# Side-chain swaps in a minibinder against HslJ

The target was the heat shock protein HslJ from Photobacterium.

Target sequence: MKKRLLAVLALPIILAACANNDSEATKVASEGDLVNNNWVLTQVDSKSLDLPEPFKAPNLELTDGLGANGHSGCNRYFGQAELKDGKLRIEKMGMTMMACPEPAMAMEQTMTKSLSEWSDVSVSGNLMTLTNASHTLTFERNSIK

Starting binder sequence: SNHHESEEEREIRIALIDILAELNSIVRQRGGSEELNHLLEEMMEAIFKGDYERALELAITIIEKLAEQ

The two are predicted to dock like this:
């Protein structure tokens, strides 16, 4: 008898169907991952912020139901956000009015442009990334201890 | 707190955000003022804290001040 091994239908073919790609997938953000957090901007296009004192890093707060508000580096902004097909946008952004020095004004323009466009949103641990045609914004979940 | 927003609360919040946006636009069109900008920021804070009664009181105050101009 040849040990044909008849490993015959040991067709582990079905086992290959369990090739789990889940652990390698970029986490697609859900509404629950985003809301009730204070997201502080740490990078624009993989570069740390360059804001003069006393201006703070911009932030994005999302309430339950995706109400959006924050500080853009100079002025405060507000609106209603939408999450659709893994993309985030704030509609009809309103902003307060204050004159800003150039670095803060540039930051405000970057924030408002990116937040008003549809961005791919991902969350990995304490980091949230918004990526659109204009910029990639990296936020860190505020975890003051 | 960790209050889950009801559908009614969501409708109220969205309506107040729309009112805030309109009032902010009018104030910006008129060149703004320190007082009006401060009231707008207070209204914004009240909305996003879920204090809708305070937000409405502030909206009325802003409207009254705009009417005095």

All structures and binding effects described here were computed rather than measured, and may be mistaken.

## Glu5→Met/Glu41→Asp

The Glu5→Met/Glu41→Asp variant was predicted to bind less tightly than the starting design, which remained the baseline. Glu5, in the binder's opening loop, had rested against target Asp64 and hydrogen-bonded to it through its own backbone, while Glu41, in helix 2, had only grazed target Thr96. The variant could not be placed reliably on the target, and the two swaps' effects could not be separated.

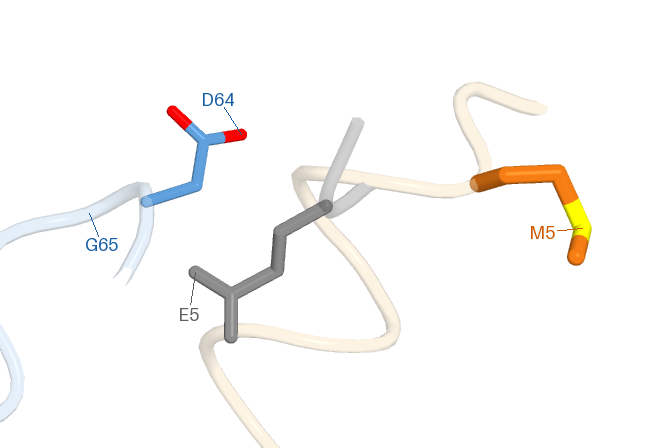
Glu5→Met near target Asp64 and Gly65, overlaid on the earlier pose, with the old side chain gray, the new one orange and target residues blue. The close-ups each come from a single predicted structure, whose polar contacts are dashed; the description keeps to bonds found in a majority of the models.

## Arg10→Gln/Arg28→Asn

Arg10→Gln/Arg28→Asn, both in helix 1, gave a stronger predicted binder, which became the baseline. Gln10 lay against target Asp64, whereas Arg10 had hydrogen-bonded to the target's Gly65 backbone. Asn28 kept the arginine's backbone bond to target Met95 and its packing on Met97, but lost the bond to Thr96.

The binder also shifted. Its Arg13 left target Gly65 and Gln80 for Thr63, and its Ala21 came away from target Phe78. Neither swap could be credited alone.

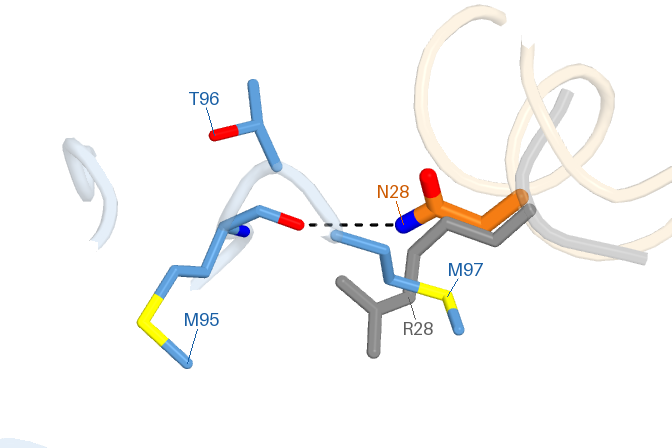
Arg28→Asn beside target Met95, Thr96 and Met97.

## Ile14→Leu

The predicted effect of Ile14→Leu, in helix 1, was improved binding, and the swap was kept. Both side chains packed against target Gln80, but leucine branches farther from the backbone and favors helices, which may have improved the fit. Binder Arg13 returned from target Thr63 to its bonds with Gly65 and Gln80, and Ala21 regained target Phe78, while Gln10 lost target Asp64.

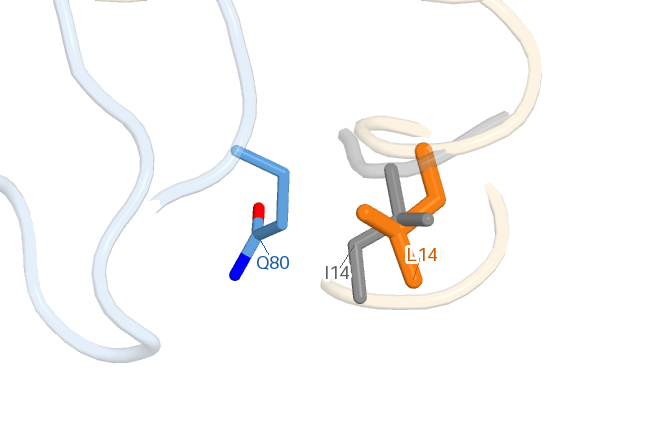
Ile14→Leu beside target Gln80.

## Gln10→Asn

Given Gln10→Asn, binding was expected to be greatly diminished, and the baseline stood. Both amides made only glancing contact with target Gly65, so the contacts did not explain the loss. Asparagine's shorter reach and lower helix propensity may have contributed.

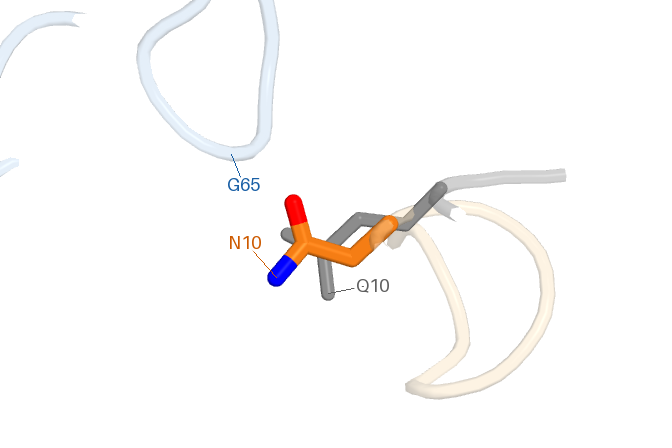
Gln10→Asn near target Gly65.

## Leu56→Arg

Leu56→Arg probably improved binding, according to the prediction, and was carried forward. Neither residue at this helix 3 position had a stable contact with the target. Any benefit was presumably indirect, perhaps through the binder's fold or overall charge.

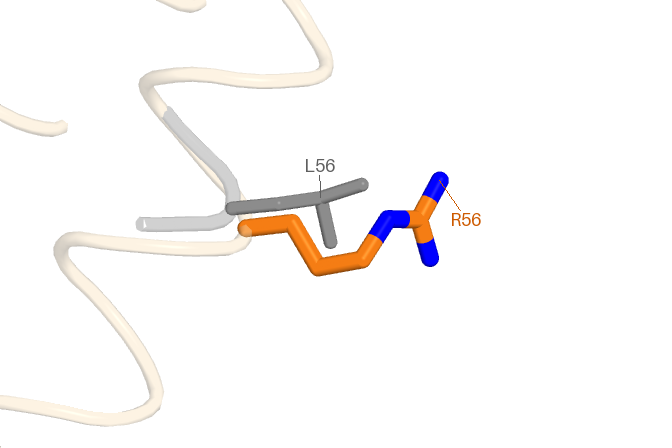
Leu56→Arg, with no target residue close enough to be drawn.

## Leu20→Lys

When introduced into helix 1, Leu20→Lys severely impaired predicted binding and was discarded. Leucine had packed against the aromatic ring of target Phe78, whereas the lysine variant had no dependable binding orientation. Burying a charge against that nonpolar surface was probably costly.

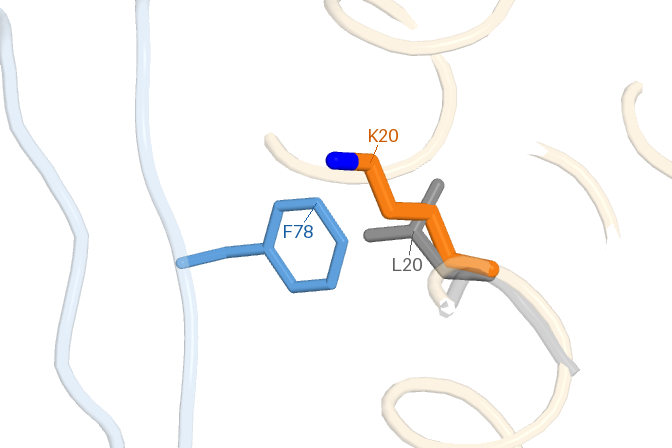
Leu20→Lys beside target Phe78, overlaid on the earlier pose.

## His3→Met/Ala21→Gly

The His3→Met/Ala21→Gly variant was computed to bind far less tightly than the baseline and was dropped. In the opening loop, histidine and methionine alike only brushed target Asp64. In helix 1, glycine lacked the methyl group with which Ala21 had met target Phe78, and it scarcely reached the ring. Binder Arg13 also traded target Gly65 and Gln80 for Thr63 and the Asp64 backbone. The loss could not be assigned to one swap.

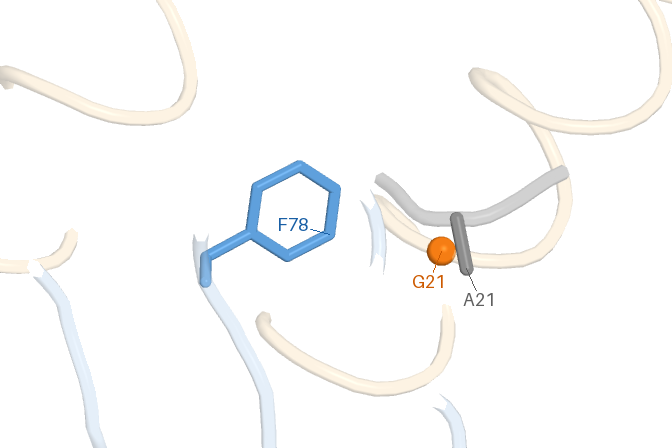
Ala21→Gly beside target Phe78.

## Met44→Glu

Met44→Glu, in helix 2, left a much weaker predicted binder, and methionine was retained. It had lain across target Arg76 and Phe78, while the glutamate variant yielded no trustworthy complex. Although a carboxylate could in principle pair with arginine, this site seemed to need nonpolar packing instead.

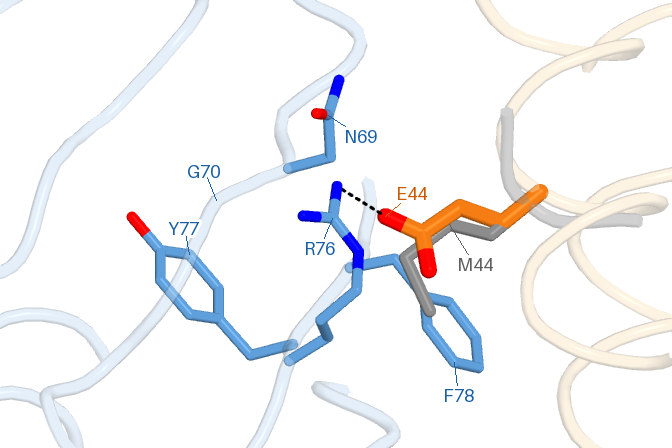
Met44→Glu among target Asn69, Gly70, Arg76, Tyr77 and Phe78.

## Gln10→Arg

The computed effect of Gln10→Arg was tighter binding, and this return to the starting residue entered the baseline. Where glutamine had hardly reached target Gly65, arginine hydrogen-bonded to its backbone. A long hydrogen-bond donor apparently suited this loop, consistent with the ranking of arginine over glutamine over asparagine. The result also suggested, without proving it, that the earlier gain from the paired swaps had come from Asn28.

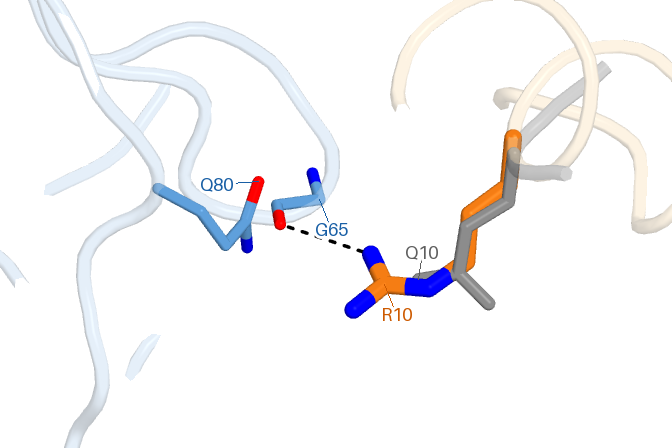
Gln10→Arg near target Gly65 and Gln80.

## Phe48→Leu

With Phe48→Leu, binding was expected to fall sharply, and the baseline was unchanged. From helix 2, the phenylalanine had covered target Thr63, Gly67, Ala68, Asn69 and Phe78. The leucine variant could not be docked with confidence. Hydrophobicity alone seemed insufficient, probably because a broad, flat ring fitted the shallow strand surface around these small residues.

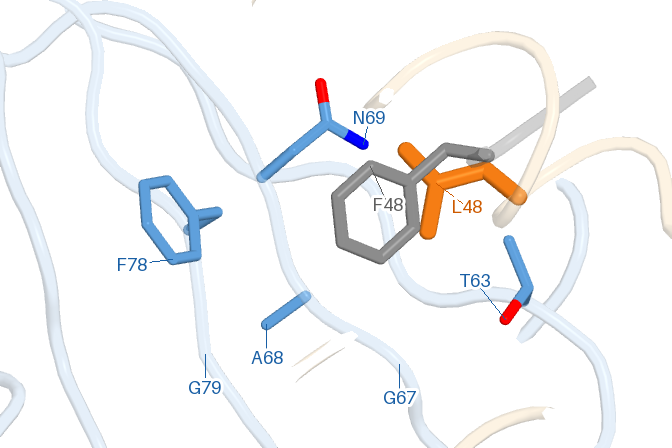
Phe48→Leu among target Thr63, Gly67, Ala68, Asn69, Phe78 and Gly79.

## Leu14→Ile

Leu14→Ile was predicted to impair binding, so leucine stayed. Both isomers again packed on target Gln80, and the contacts offered no distinction between them. The same preference had now appeared in two backgrounds, which supported a subtle advantage in leucine's shape or helix propensity.

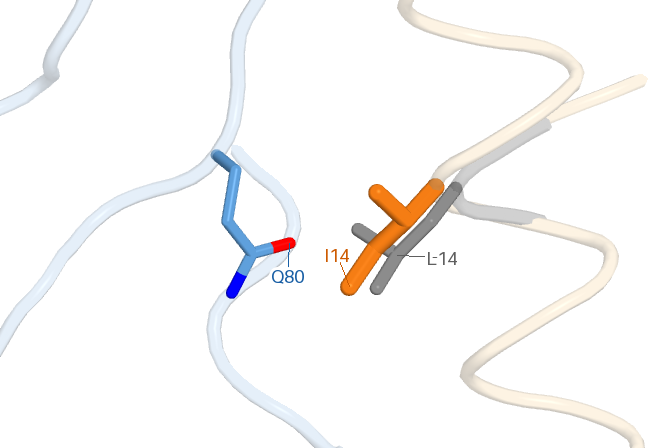
Leu14→Ile beside target Gln80.

## Arg13→Lys/Asn28→Gln

Introduced together into helix 1, Arg13→Lys/Asn28→Gln greatly weakened modelled binding and were not kept. Lys13 bonded to target Thr63 in place of arginine's two partners, the Gly65 backbone and Gln80. Gln28 still packed on target Met97 but lost the backbone bond to Met95.

Binder Glu5, Arg10 and Leu14 also let go of target Asp64, Gly65 and Gln80, respectively. Helix 2 gained contacts with target Met98, Thr96 and Arg76, which evidently did not compensate. Each swap retained its residue's general chemistry but altered its geometry, and either could have been responsible.

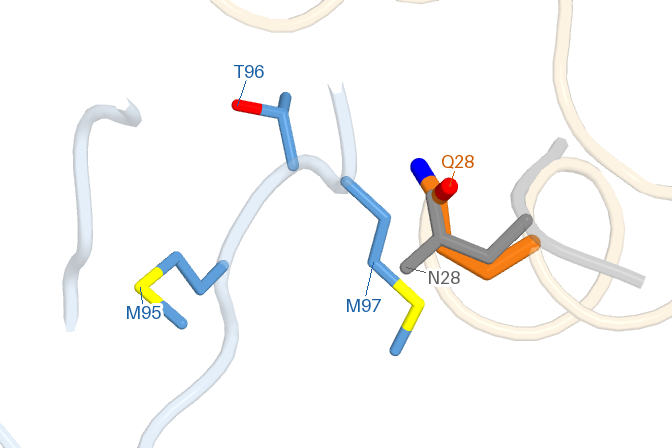
Asn28→Gln beside target Met95, Thr96 and Met97.

## Glu41→Lys

The Glu41→Lys variant was predicted to bind much less tightly than the baseline and was set aside. Glu41, in helix 2, had by then come to rest against target Arg76, and lysine packed there too. With the contact preserved, the likeliest explanation was electrostatic, since a positive charge had replaced a negative one beside the arginine.

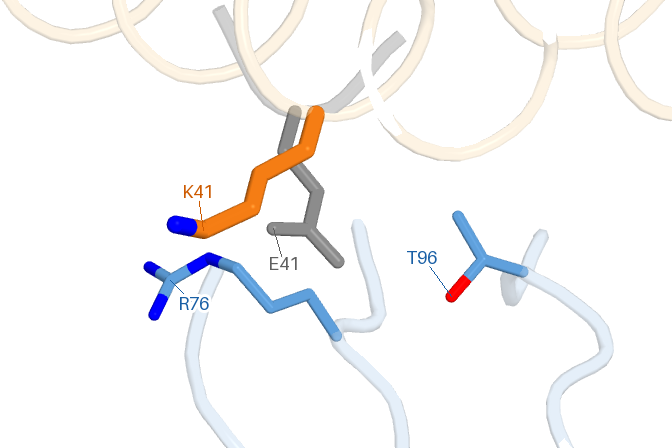
Glu41→Lys near target Arg76 and Thr96.

## Asn37→Gly

Asn37→Gly made for a weaker binder in the prediction, and asparagine was kept. Its amide had reached from helix 2 to hydrogen-bond with the backbone of target Met97, whereas glycine held no lasting contact. Losing this tie to the target loop plausibly explained the decline, and glycine may also have loosened the helix.

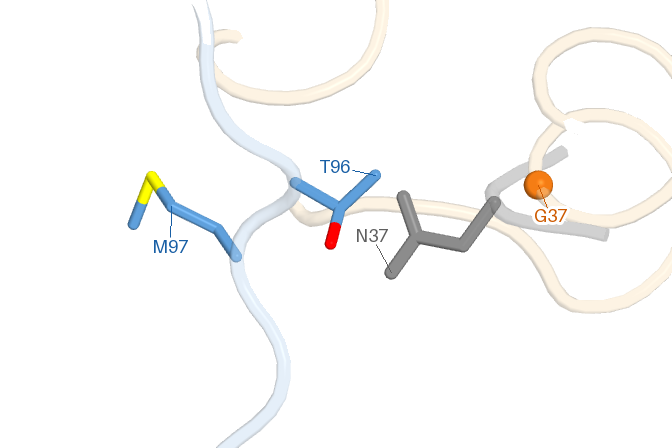
Asn37→Gly near target Thr96 and Met97.

## Ala21→Gly/Phe48→Tyr

Under Ala21→Gly/Phe48→Tyr, predicted binding was comparable to that of the baseline, which remained in place. Gly21 again gave up most of the contact with target Phe78. Tyr48 preserved all the phenylalanine's packing and added hydrogen bonds to the backbone of target Ala68 and Gly79. These bonds may have offset a cost from glycine, or both swaps may have been nearly neutral, as neither was tested alone.

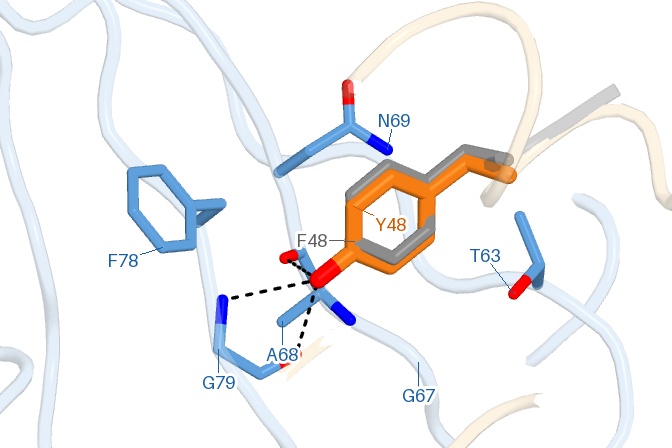
Phe48→Tyr among target Thr63, Gly67, Ala68, Asn69, Phe78 and Gly79.

## Met44→Ala

Given Met44→Ala, the model expected far poorer binding, and the swap was rejected. Alanine kept neither of methionine's contacts with target Arg76 and Phe78. The binder shifted, and its Ala21 also lost the Phe78 ring. Taken with the glutamate variant, this suggested that position 44 needed both length and nonpolar character.

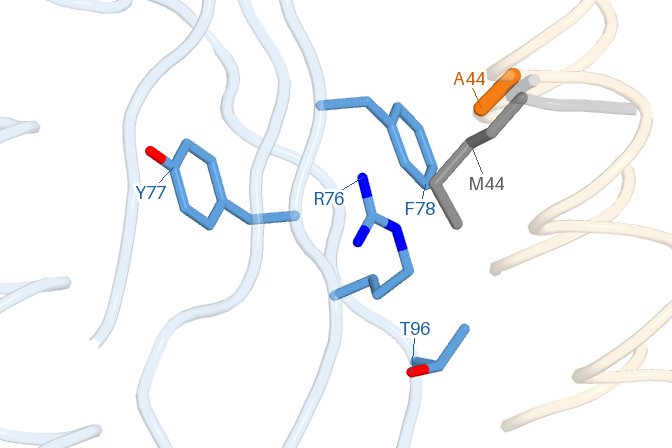
Met44→Ala near target Arg76, Tyr77, Phe78 and Thr96.

## Arg13→His

Arg13→His was computed to impair binding severely and was not adopted. Arginine had bridged the target's Gly65 backbone and Gln80, but the shorter histidine found no consistent partner. As in the variant containing Lys13, binder Glu5, Arg10 and Leu14 lost their target contacts. Helix 2 gained contacts with target Met98, Thr96 and Tyr77. The recurrence suggested that arginine's reach and multiple donors secured this whole end of the interface.

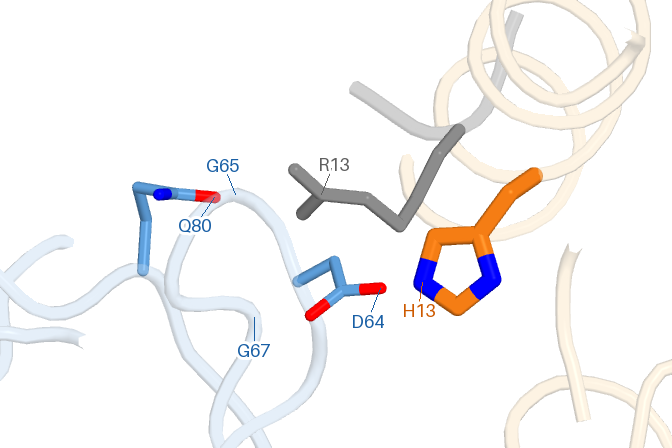
Arg13→His near target Asp64, Gly65, Gly67 and Gln80.

## The final design and the target's preferences

The best design was the baseline established by Gln10→Arg, which differed from the start by Ile14→Leu/Arg28→Asn/Leu56→Arg. It was predicted to bind far better than the starting design, through a confidently modelled interface.

Final binder sequence: SNHHESEEEREIRLALIDILAELNSIVNQRGGSEELNHLLEEMMEAIFKGDYERARELAITIIEKLAEQ

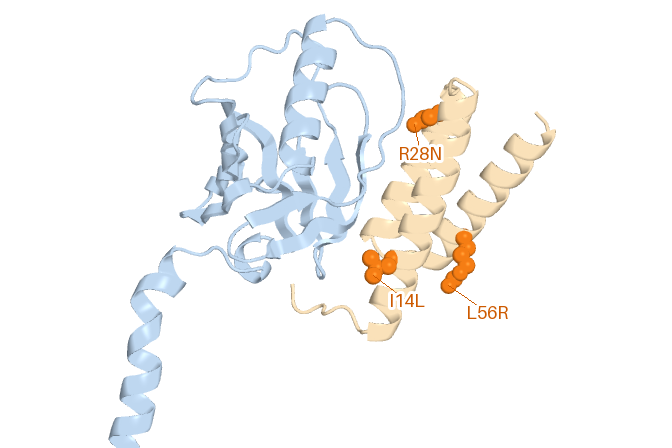
The final complex, with the target pale blue, the binder pale orange and side chains that differ from the start as orange spheres.

The predictions favored a nonpolar center around target Phe78, formed by binder Leu20, a long uncharged side chain at position 44 and an aromatic ring at position 48. Phenylalanine served at 48, and tyrosine was tolerated in the one pairing tried. Binder Ala21 and Asn24 also packed on Phe78, although their individual contributions were not isolated.

On one flank, the predictions favored arginines at binder positions 10 and 13, both bonding to the target's Gly65 backbone, with Arg13 and Leu14 also engaging target Gln80. Binder Glu5 added a backbone bond to target Asp64. On the other flank, binder Asn24, Asn28 and Asn37 bonded to the backbone of the target loop at Met95 and Met97. Glutamate was preferred to lysine at binder position 41, beside target Arg76, and arginine to leucine at position 56, away from the interface.

The predictions argued against lysine at binder position 20, glutamate or alanine at 44, and loss of the ring at 48. They also disfavored shorter side chains at 10 and 13, isoleucine at 14, glycine at 37 and a positive charge facing target Arg76.